# Editing a minibinder against a Campylobacter tetratricopeptide repeat protein

## The starting design

The starting design was a helical minibinder of 64 residues. Its target was a tetratricopeptide repeat protein, or possibly one domain of it, from an unclassified Campylobacter. All structures and binding effects described here came from computational prediction, not from laboratory measurement.

Target sequence: MRGKWRNNGVNHALTKANEFMKNFVFCLILCVSAFANTQISGLEKECEAGNLDKCFELATNLENSCDKTKNFEVGAKAIKYYEKICNSDETFFYGACLRLAGIYIRGNCTQKNSAKALKYLKLCCDKEHADNACSVYQRGLASVEHFRSKCKNGEQRACEWLKSNGY

Starting binder sequence: MRFLRDYARMSKEARKRLLELLIDIYKRFGFEPADEFNEEVVKEARRVVKKMIENARELEEELE

The two are predicted to dock like this:
Amino acid sequence: MRGKWRNNGVNHALTKANEFMKNFVFCLILCVSAFANTQISGLEKECEAGNLDKCFELATNLENSCDKTKNFEVGAKAIKYYEKICNSDETFFYGACLRLAGIYIRGNCTQKNSAKALKYLKLCCDKEHADNACSVYQRGLASVEHFRSKCKNGEQRACEWLKSNGY
Amino acid sequence: MRFLRDYARMSKEARKRLLELLIDIYKRFGFEPADEFNEEVVKEARRVVKKMIENARELEEELE
């Protein structure tokens, strides 16, 4: 009745092979996780040492993550590193300022805030001195002024737009 | 100047991401609460992206 027991040595070997494979896969997962943490720590170290290209690489990785997960802790880090770039004395770093404006427009990495988005659009305009960056800012400014005029004239939806956008 | 060079040599995917960003900005700063001027918003965003790329290329040529 116990005929399926006569190969206990074979079953024992198969069990050991399965546990080896599980341990091997588990070790690979741990090694990949440790490698990923080392790369993130390296980017943070280089960014904080003043390498603004590494700051931008780090911030875009963080932004891509929080755009998908809506994780505001990750978003706060993305904003921190984008602000380091956007507030630097380097000429023509308006890409970081535009990304910051987008973060406050989309609201996936932090709470939506159009007033802060306009702040960063203005910084992009001021740093680039190019008509195209400034035309983006002027459109945002014109939109806010348009809704203010409509709100003053009694259009309640315009007043609600202003309140919900930090005005 | 590296962000300027990145714009001047922007890949098709990077250009798409910039366009989507500007569309989002322009929709938020519309002139009606519905902000459903899709063709006008998209046209304006495309024009701005094109000009940003052209300006970056011109500046890159002057620096080289």

The binder's second helix lay across a largely helical target surface. Its L21, L22, I25 and Y26 covered a greasy patch formed by target L98, L121 and V136. Further along, F29 nestled among target I105, S114, L118, L121, G140 and S143, and F31 rested against target A142, S143 and H146. At the edges, binder D24 and E32 made salt bridges with target R106 and K150.

From the first helix, R2 paired with target D53, F3 lay against target F56, I85 and F93, and Y7 met target Y94. From the third, K51 and M52 reached target N132 and Y94.

Every edit below was made in the binder. Each mutant was built on the running best, initially the starting design, and replaced it only if predicted to be better.

## L21E+F29S

L21E+F29S was expected to weaken binding greatly. L21 had lain against target L98 and R99, and F29 had filled the hollow between target I105, L118 and G140. The mutant could not be placed reliably on the target. Glutamate put a charge beside a leucine, and serine was far too small to replace a phenyl ring, so either edit could have been responsible.

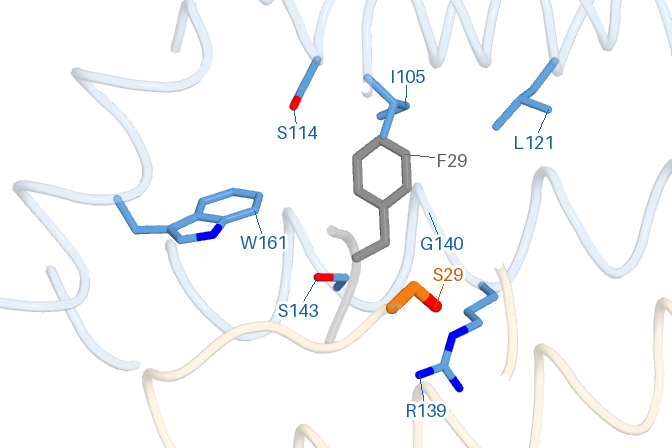
F29S near target I105, S114, L121, G140 and S143, with the old side chain gray, the new one orange and target residues blue. Throughout, dashed lines are the polar contacts of just the one model drawn; the description keeps to bonds found in a majority of the models.

## Y7L+L22Q

The Y7L+L22Q mutant's affinity probably sank far below the running best. Y7 had leaned on target Y94, and L22 on target L98 and V136. No trustworthy binding arrangement emerged. Glutamine's amide needs hydrogen-bond partners, which leucine and valine side chains cannot offer, although the lost aromatic ring at position 7 may also have mattered.

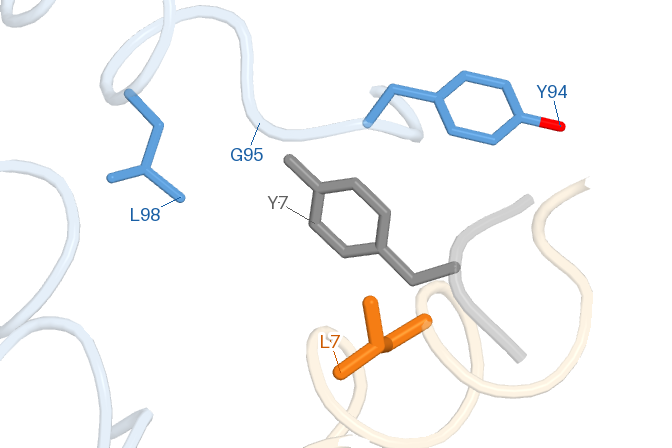
Y7L beside target Y94, G95 and L98.

## R28M+F31L

With R28M+F31L, the binder's engagement with the target was likely impaired. R28 had rested on target I105 and hydrogen-bonded to its backbone and to target N165, despite the like charge of target K112 nearby. Methionine could not supply those bonds, and leucine offered target H146 less surface than F31 had. The mutant's placement was uncertain, and the two effects could not be separated.

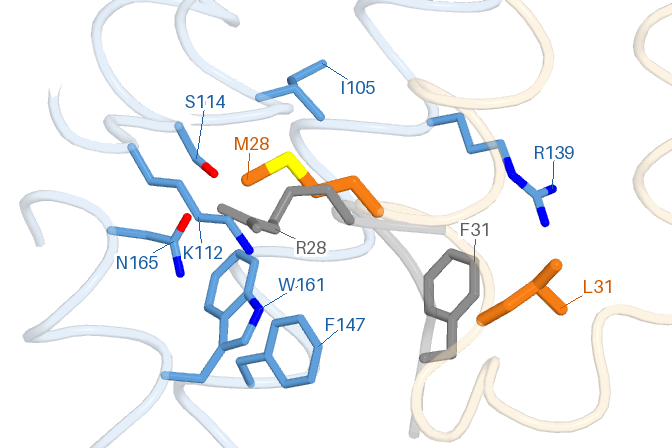
R28M and F31L with target I105, K112, R139, F147 and N165.

## Y7L+E20V

Y7L+E20V was predicted to weaken binding. E20 had made no lasting contact with the target, so suspicion fell on Y7 and its contact with target Y94. However, valine also favors helices less than glutamate does and might have unsettled the second helix. Without a dependable model of the complex, both explanations remained open.

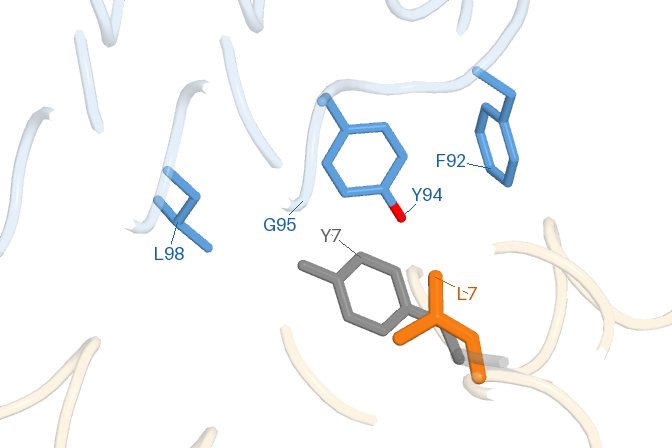
Y7L near target F92, Y94, G95 and L98.

## V48I

The V48I mutant's affinity probably fell below the running best. V48, in the third helix, had only grazed target N132 and V136, yet adding a single carbon left the binding arrangement unresolved. Such faint contacts did not explain the result.

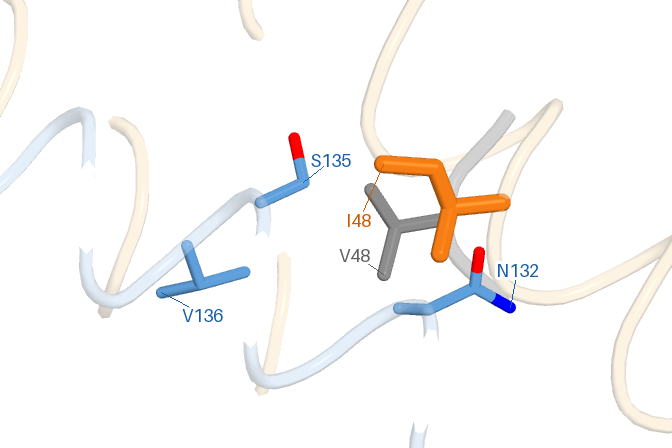
V48I near target N132, S135 and V136.

## F31H

With F31H, engagement with the target was likely preserved at about the same level. F31 had lain against target A142, S143 and H146, with a backbone hydrogen bond to H146. The mutant sat differently, and H31 made no persistent contact. The phenylalanine therefore seemed dispensable, at least when the binder could reposition. A tie was not enough to carry the edit forward.

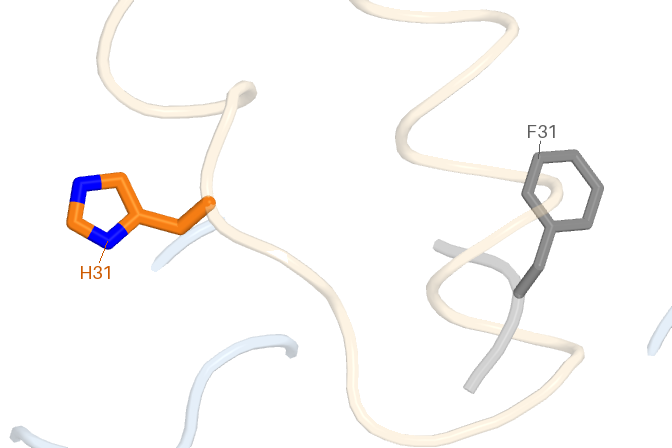
F31H, with no target residue close enough to be drawn.

## R2T+Y7I

R2T+Y7I was expected to weaken binding. Threonine could not keep R2's salt bridge to target D53, and isoleucine lacked the flat ring that Y7 had presented to target Y94. The complex was again poorly defined. Every replacement of Y7 had accompanied a predicted loss, but always alongside another edit.

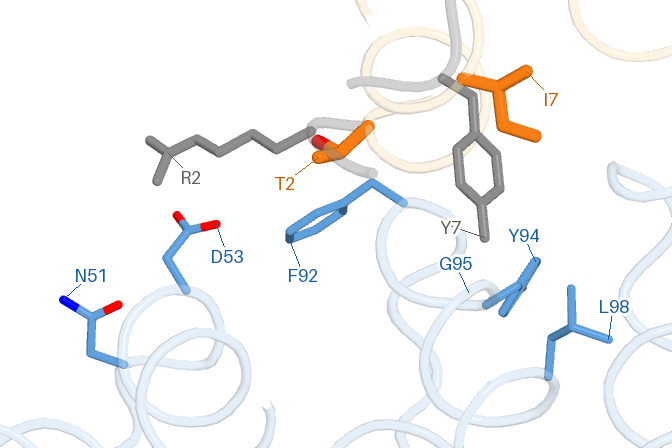
R2T and Y7I with target D53, F92, Y94 and L98.

## I25V+M52A

The I25V+M52A mutant's affinity probably dropped below the running best. I25 had reached target L121, and M52 had reached target Y94. Both edits shortened hydrophobic side chains, plausibly leaving gaps at the interface, though no reliable model was available to show them.

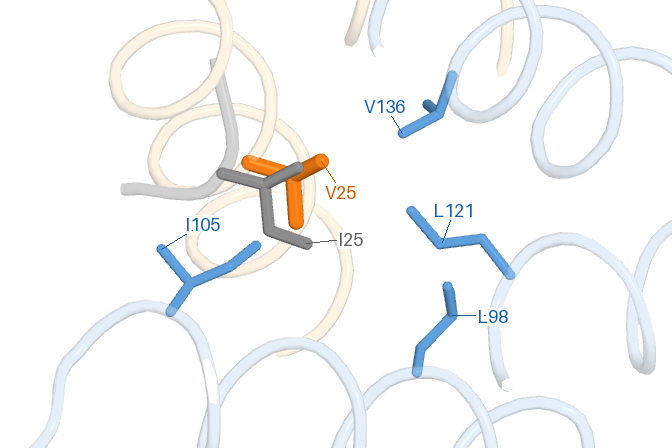
I25V among target L98, I105, L121 and V136.

## R28I+A34G

With R28I+A34G, engagement with the target was likely impaired, and the binder found no convincing placement. Isoleucine was chemically suited to target I105 but could not reproduce R28's hydrogen bonds to that residue's backbone or to target N165. A34 had made no regular target contact, although glycine could have loosened its loop.

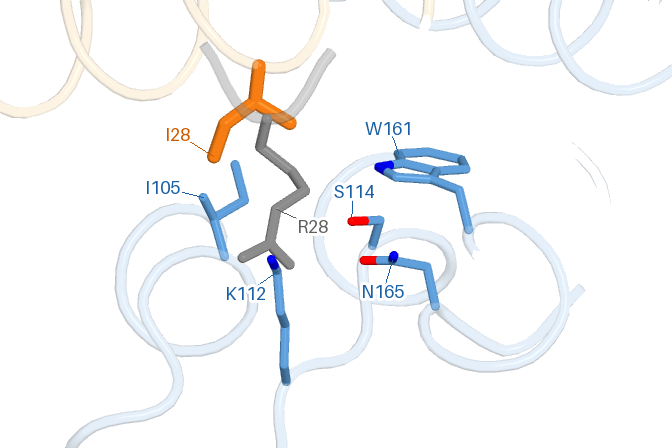
R28I near target I105, K112, W161 and N165.

## L18I+R28K

L18I+R28K was predicted to weaken binding, conservative as both edits were. L18 had only brushed target L98, and isoleucine moved its branch point nearer the helix backbone. Lysine kept R28's charge beside target K112 but lacked the broad guanidinium group that can bridge several hydrogen-bond partners. The complex was too uncertain to show which change mattered.

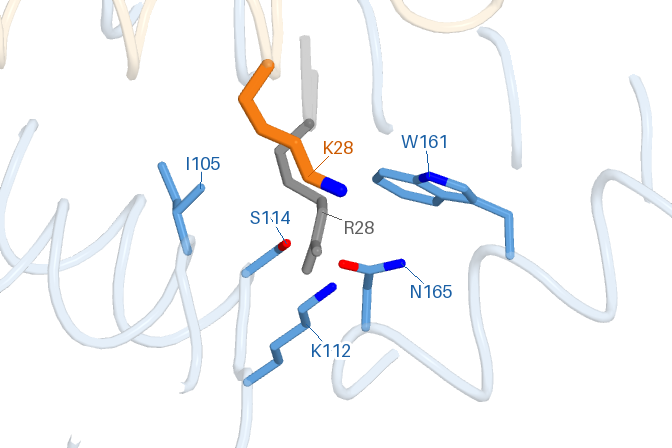
R28K near target I105, K112, S114 and N165.

## R28Q+F29Y

The R28Q+F29Y mutant's affinity probably stayed level with the running best. Q28 kept the contact with target I105 and the hydrogen bond to target N165, giving up the backbone bond to I105 but also the repulsion from target K112. Y29 stayed against target L121, G140 and S143 and added hydrogen bonds to target S114 and the backbone of L118. Binder I25 also reached target I105.

Position 28 thus seemed not to need a positive charge, and the hollow around position 29 could accommodate a hydroxyl. A gain from one edit might have hidden a loss from the other, and neither was kept.

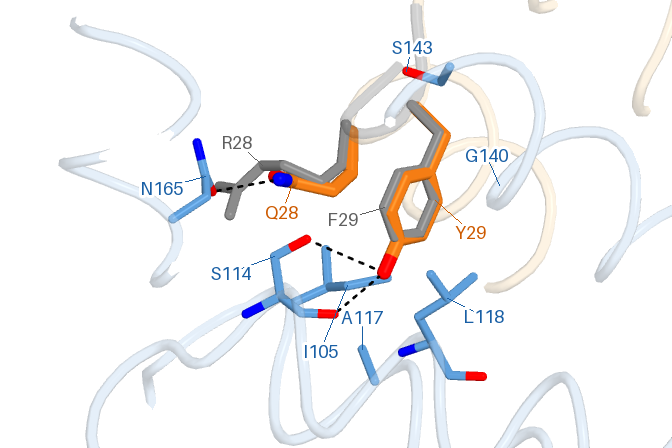
R28Q and F29Y with target I105, S114, L118, G140, S143 and N165.

## L4R

With L4R, engagement with the target was likely enhanced by a wide margin. L4 had only skimmed target Y94, and R4 made no sustained contact at all. Instead, the binder shifted. F3 left target F93, met target A130 and gained a backbone hydrogen bond to target E128, while L18 settled onto target L98. R2 no longer rested on target D53, nor Y7 on target Y94.

Arginine's preference for solvent may have favored this new seating, but its own contacts did not explain the gain. The L4R mutant became the running best.

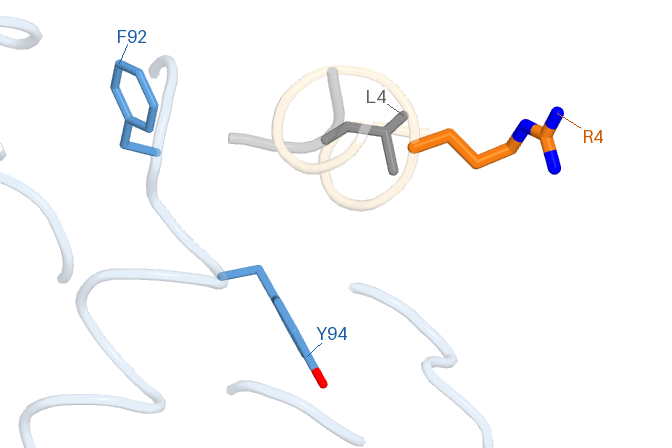
L4R near target F92 and Y94.

## P33A

P33A was expected to weaken binding greatly. P33, at the end of the second helix, had made only glancing contact with target R157, and the mutant had no well-defined position on the target. Removing proline frees the backbone, but the contacts gave no clear reason for so large a loss.

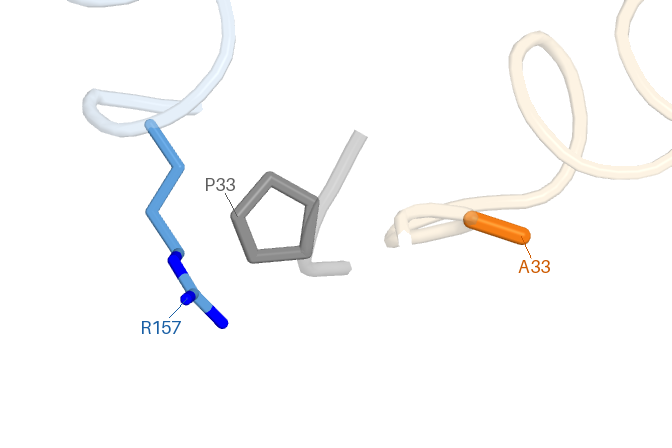
P33A near target R157.

## Y26I

The Y26I mutant's affinity probably sank far below the running best. Y26 had lain against target V136 and R139, whereas I26 held no stable contact. The binder moved, separating its F3 from target E128 and its E32 from target F147. Since this was a single edit, it pointed directly to Y26, whose long, flat side chain may have braced the helix against the arginine.

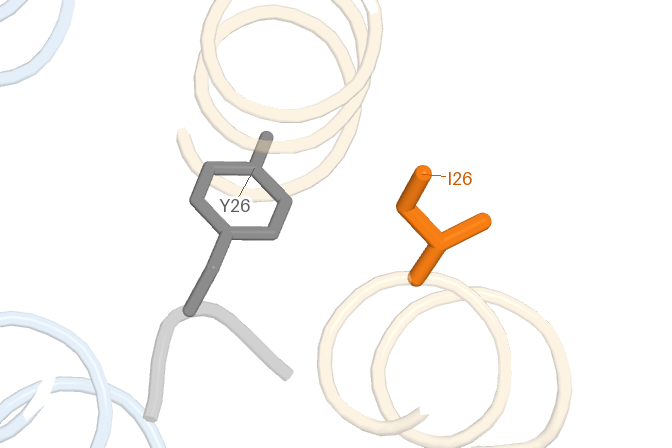
Y26I, with no target residue near enough to appear.

## A14E+P33A

With A14E+P33A, engagement with the target was likely enhanced. A14 had made no consistent contact, but E14 reached target F56 and formed a salt bridge with target R99. A33 lay against target S143 and H146, with a backbone hydrogen bond to H146. Binder Y7, M10 and L18 also gained contacts with target Y94, F92 and G95, respectively.

P33A alone had been predicted to do much worse on the same background, so adding A14E made the difference. Its salt bridge plausibly secured a seating in which A33 could be useful. Whether A14E would have sufficed alone was not tested. Both edits joined L4R in the running best.

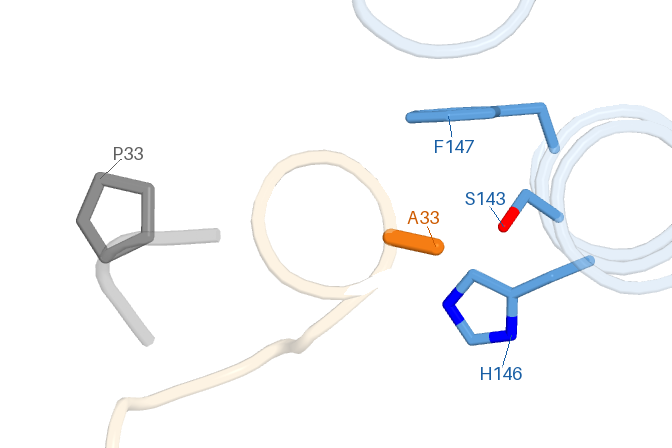
P33A beside target S143, H146 and F147.

## R2M+E32D

R2M+E32D was predicted to weaken binding. By this stage R2 formed a salt bridge with target D89, which M2 lost without finding another partner. D32 kept E32's salt bridge to target K112 and its contact with target F147. Elsewhere, binder D35 came near the like charge of target E155, and M10 left target F92. The missing salt bridge was a plausible cause, but the shorter acid could also have contributed.

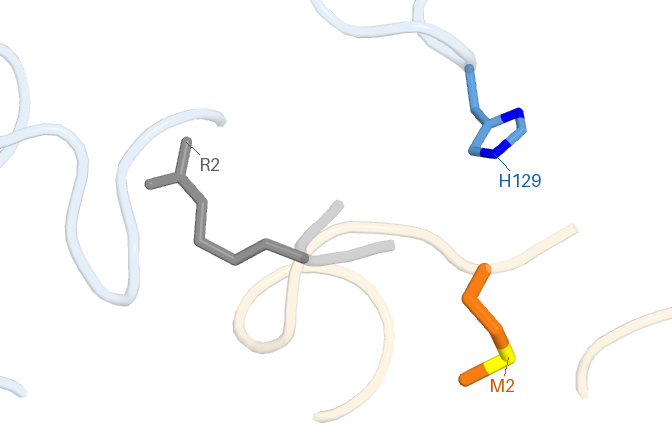
R2M near target H129.

## L18K

The L18K mutant's affinity probably fell below the running best. L18 had covered target Y94, G95 and L98. K18 kept only L98 of these and formed a salt bridge with target E128, while binder Y7 and M10 lost target Y94 and F92. The new ion pair apparently did not repay the lost hydrophobic fit.

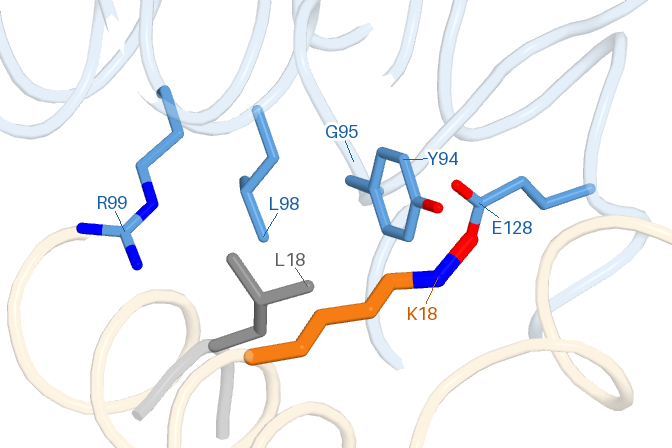
L18K among target Y94, G95, L98, R99 and E128.

## G30A+F31Y

With G30A+F31Y, engagement with the target was likely enhanced. Position 30 only brushed target R139 and S143 before and after, and position 31 had no lasting contact in either form. The changes came elsewhere: binder M1 met target E128, E32 hydrogen-bonded to target W161, and A33 reached target F147. Binder Y7, M10 and Y26 lost contact with target Y94, F92 and V136, respectively.

Alanine may have stiffened the helix, and tyrosine may have suited an exposed position, but neither edit was tested alone. Both were carried forward.

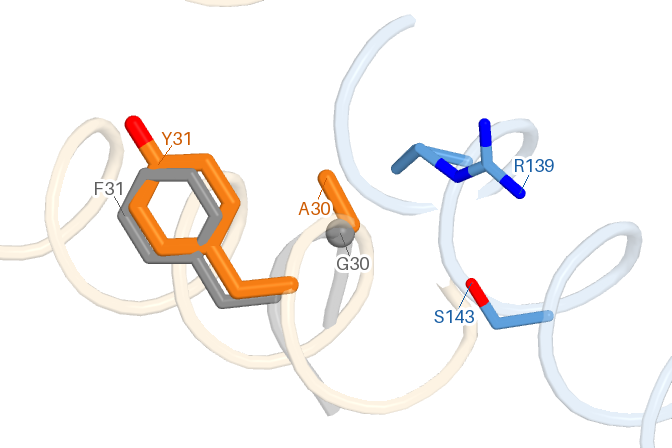
G30A and F31Y near target R139 and S143.

## The final design

The best design overall was L4R+A14E+G30A+F31Y+P33A. It was predicted to bind far better than the start, with a confidently modelled interface.

Final binder sequence: MRFRRDYARMSKEERKRLLELLIDIYKRFAYEAADEFNEEVVKEARRVVKKMIENARELEEELE

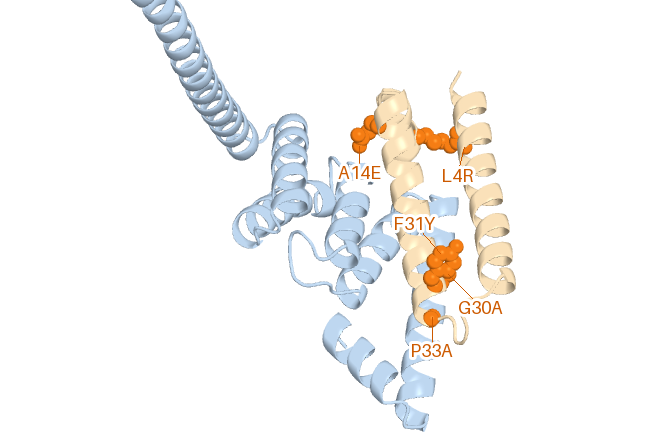
The whole final complex, with the target pale blue, the binder pale orange and the side chains that differ from the start as orange spheres.

## What this target wants from a binder

The predictions favored a helix with a hydrophobic face. Binder L18, L21, L22 and I25 covered the strip running through target Y94, L98, G102 and V136. They also favored aromatic rings at binder position 26, against target R139, and position 29, among target I105, L118, G140 and S143. The evidence was most direct for L18 and Y26, since the others were only edited in pairs.

Around that core, the favored design placed acids opposite the target's basic residues: binder E14 with R99, E32 with K112 and D35 with K150. Binder F3 held one end against target Y94, E128 and A130, A33 held the other near target H146 and F147, and M52 and N55 hydrogen-bonded to target N132. Arginine at position 4 and the A30 and Y31 pair were favored despite making little direct contact.

The predictions argued against shrinking the core side chains or making them charged or strongly polar, even in exchange for a salt bridge. They also discouraged V48I, P33A without A14E, and the pairs that put methionine, isoleucine or lysine at position 28.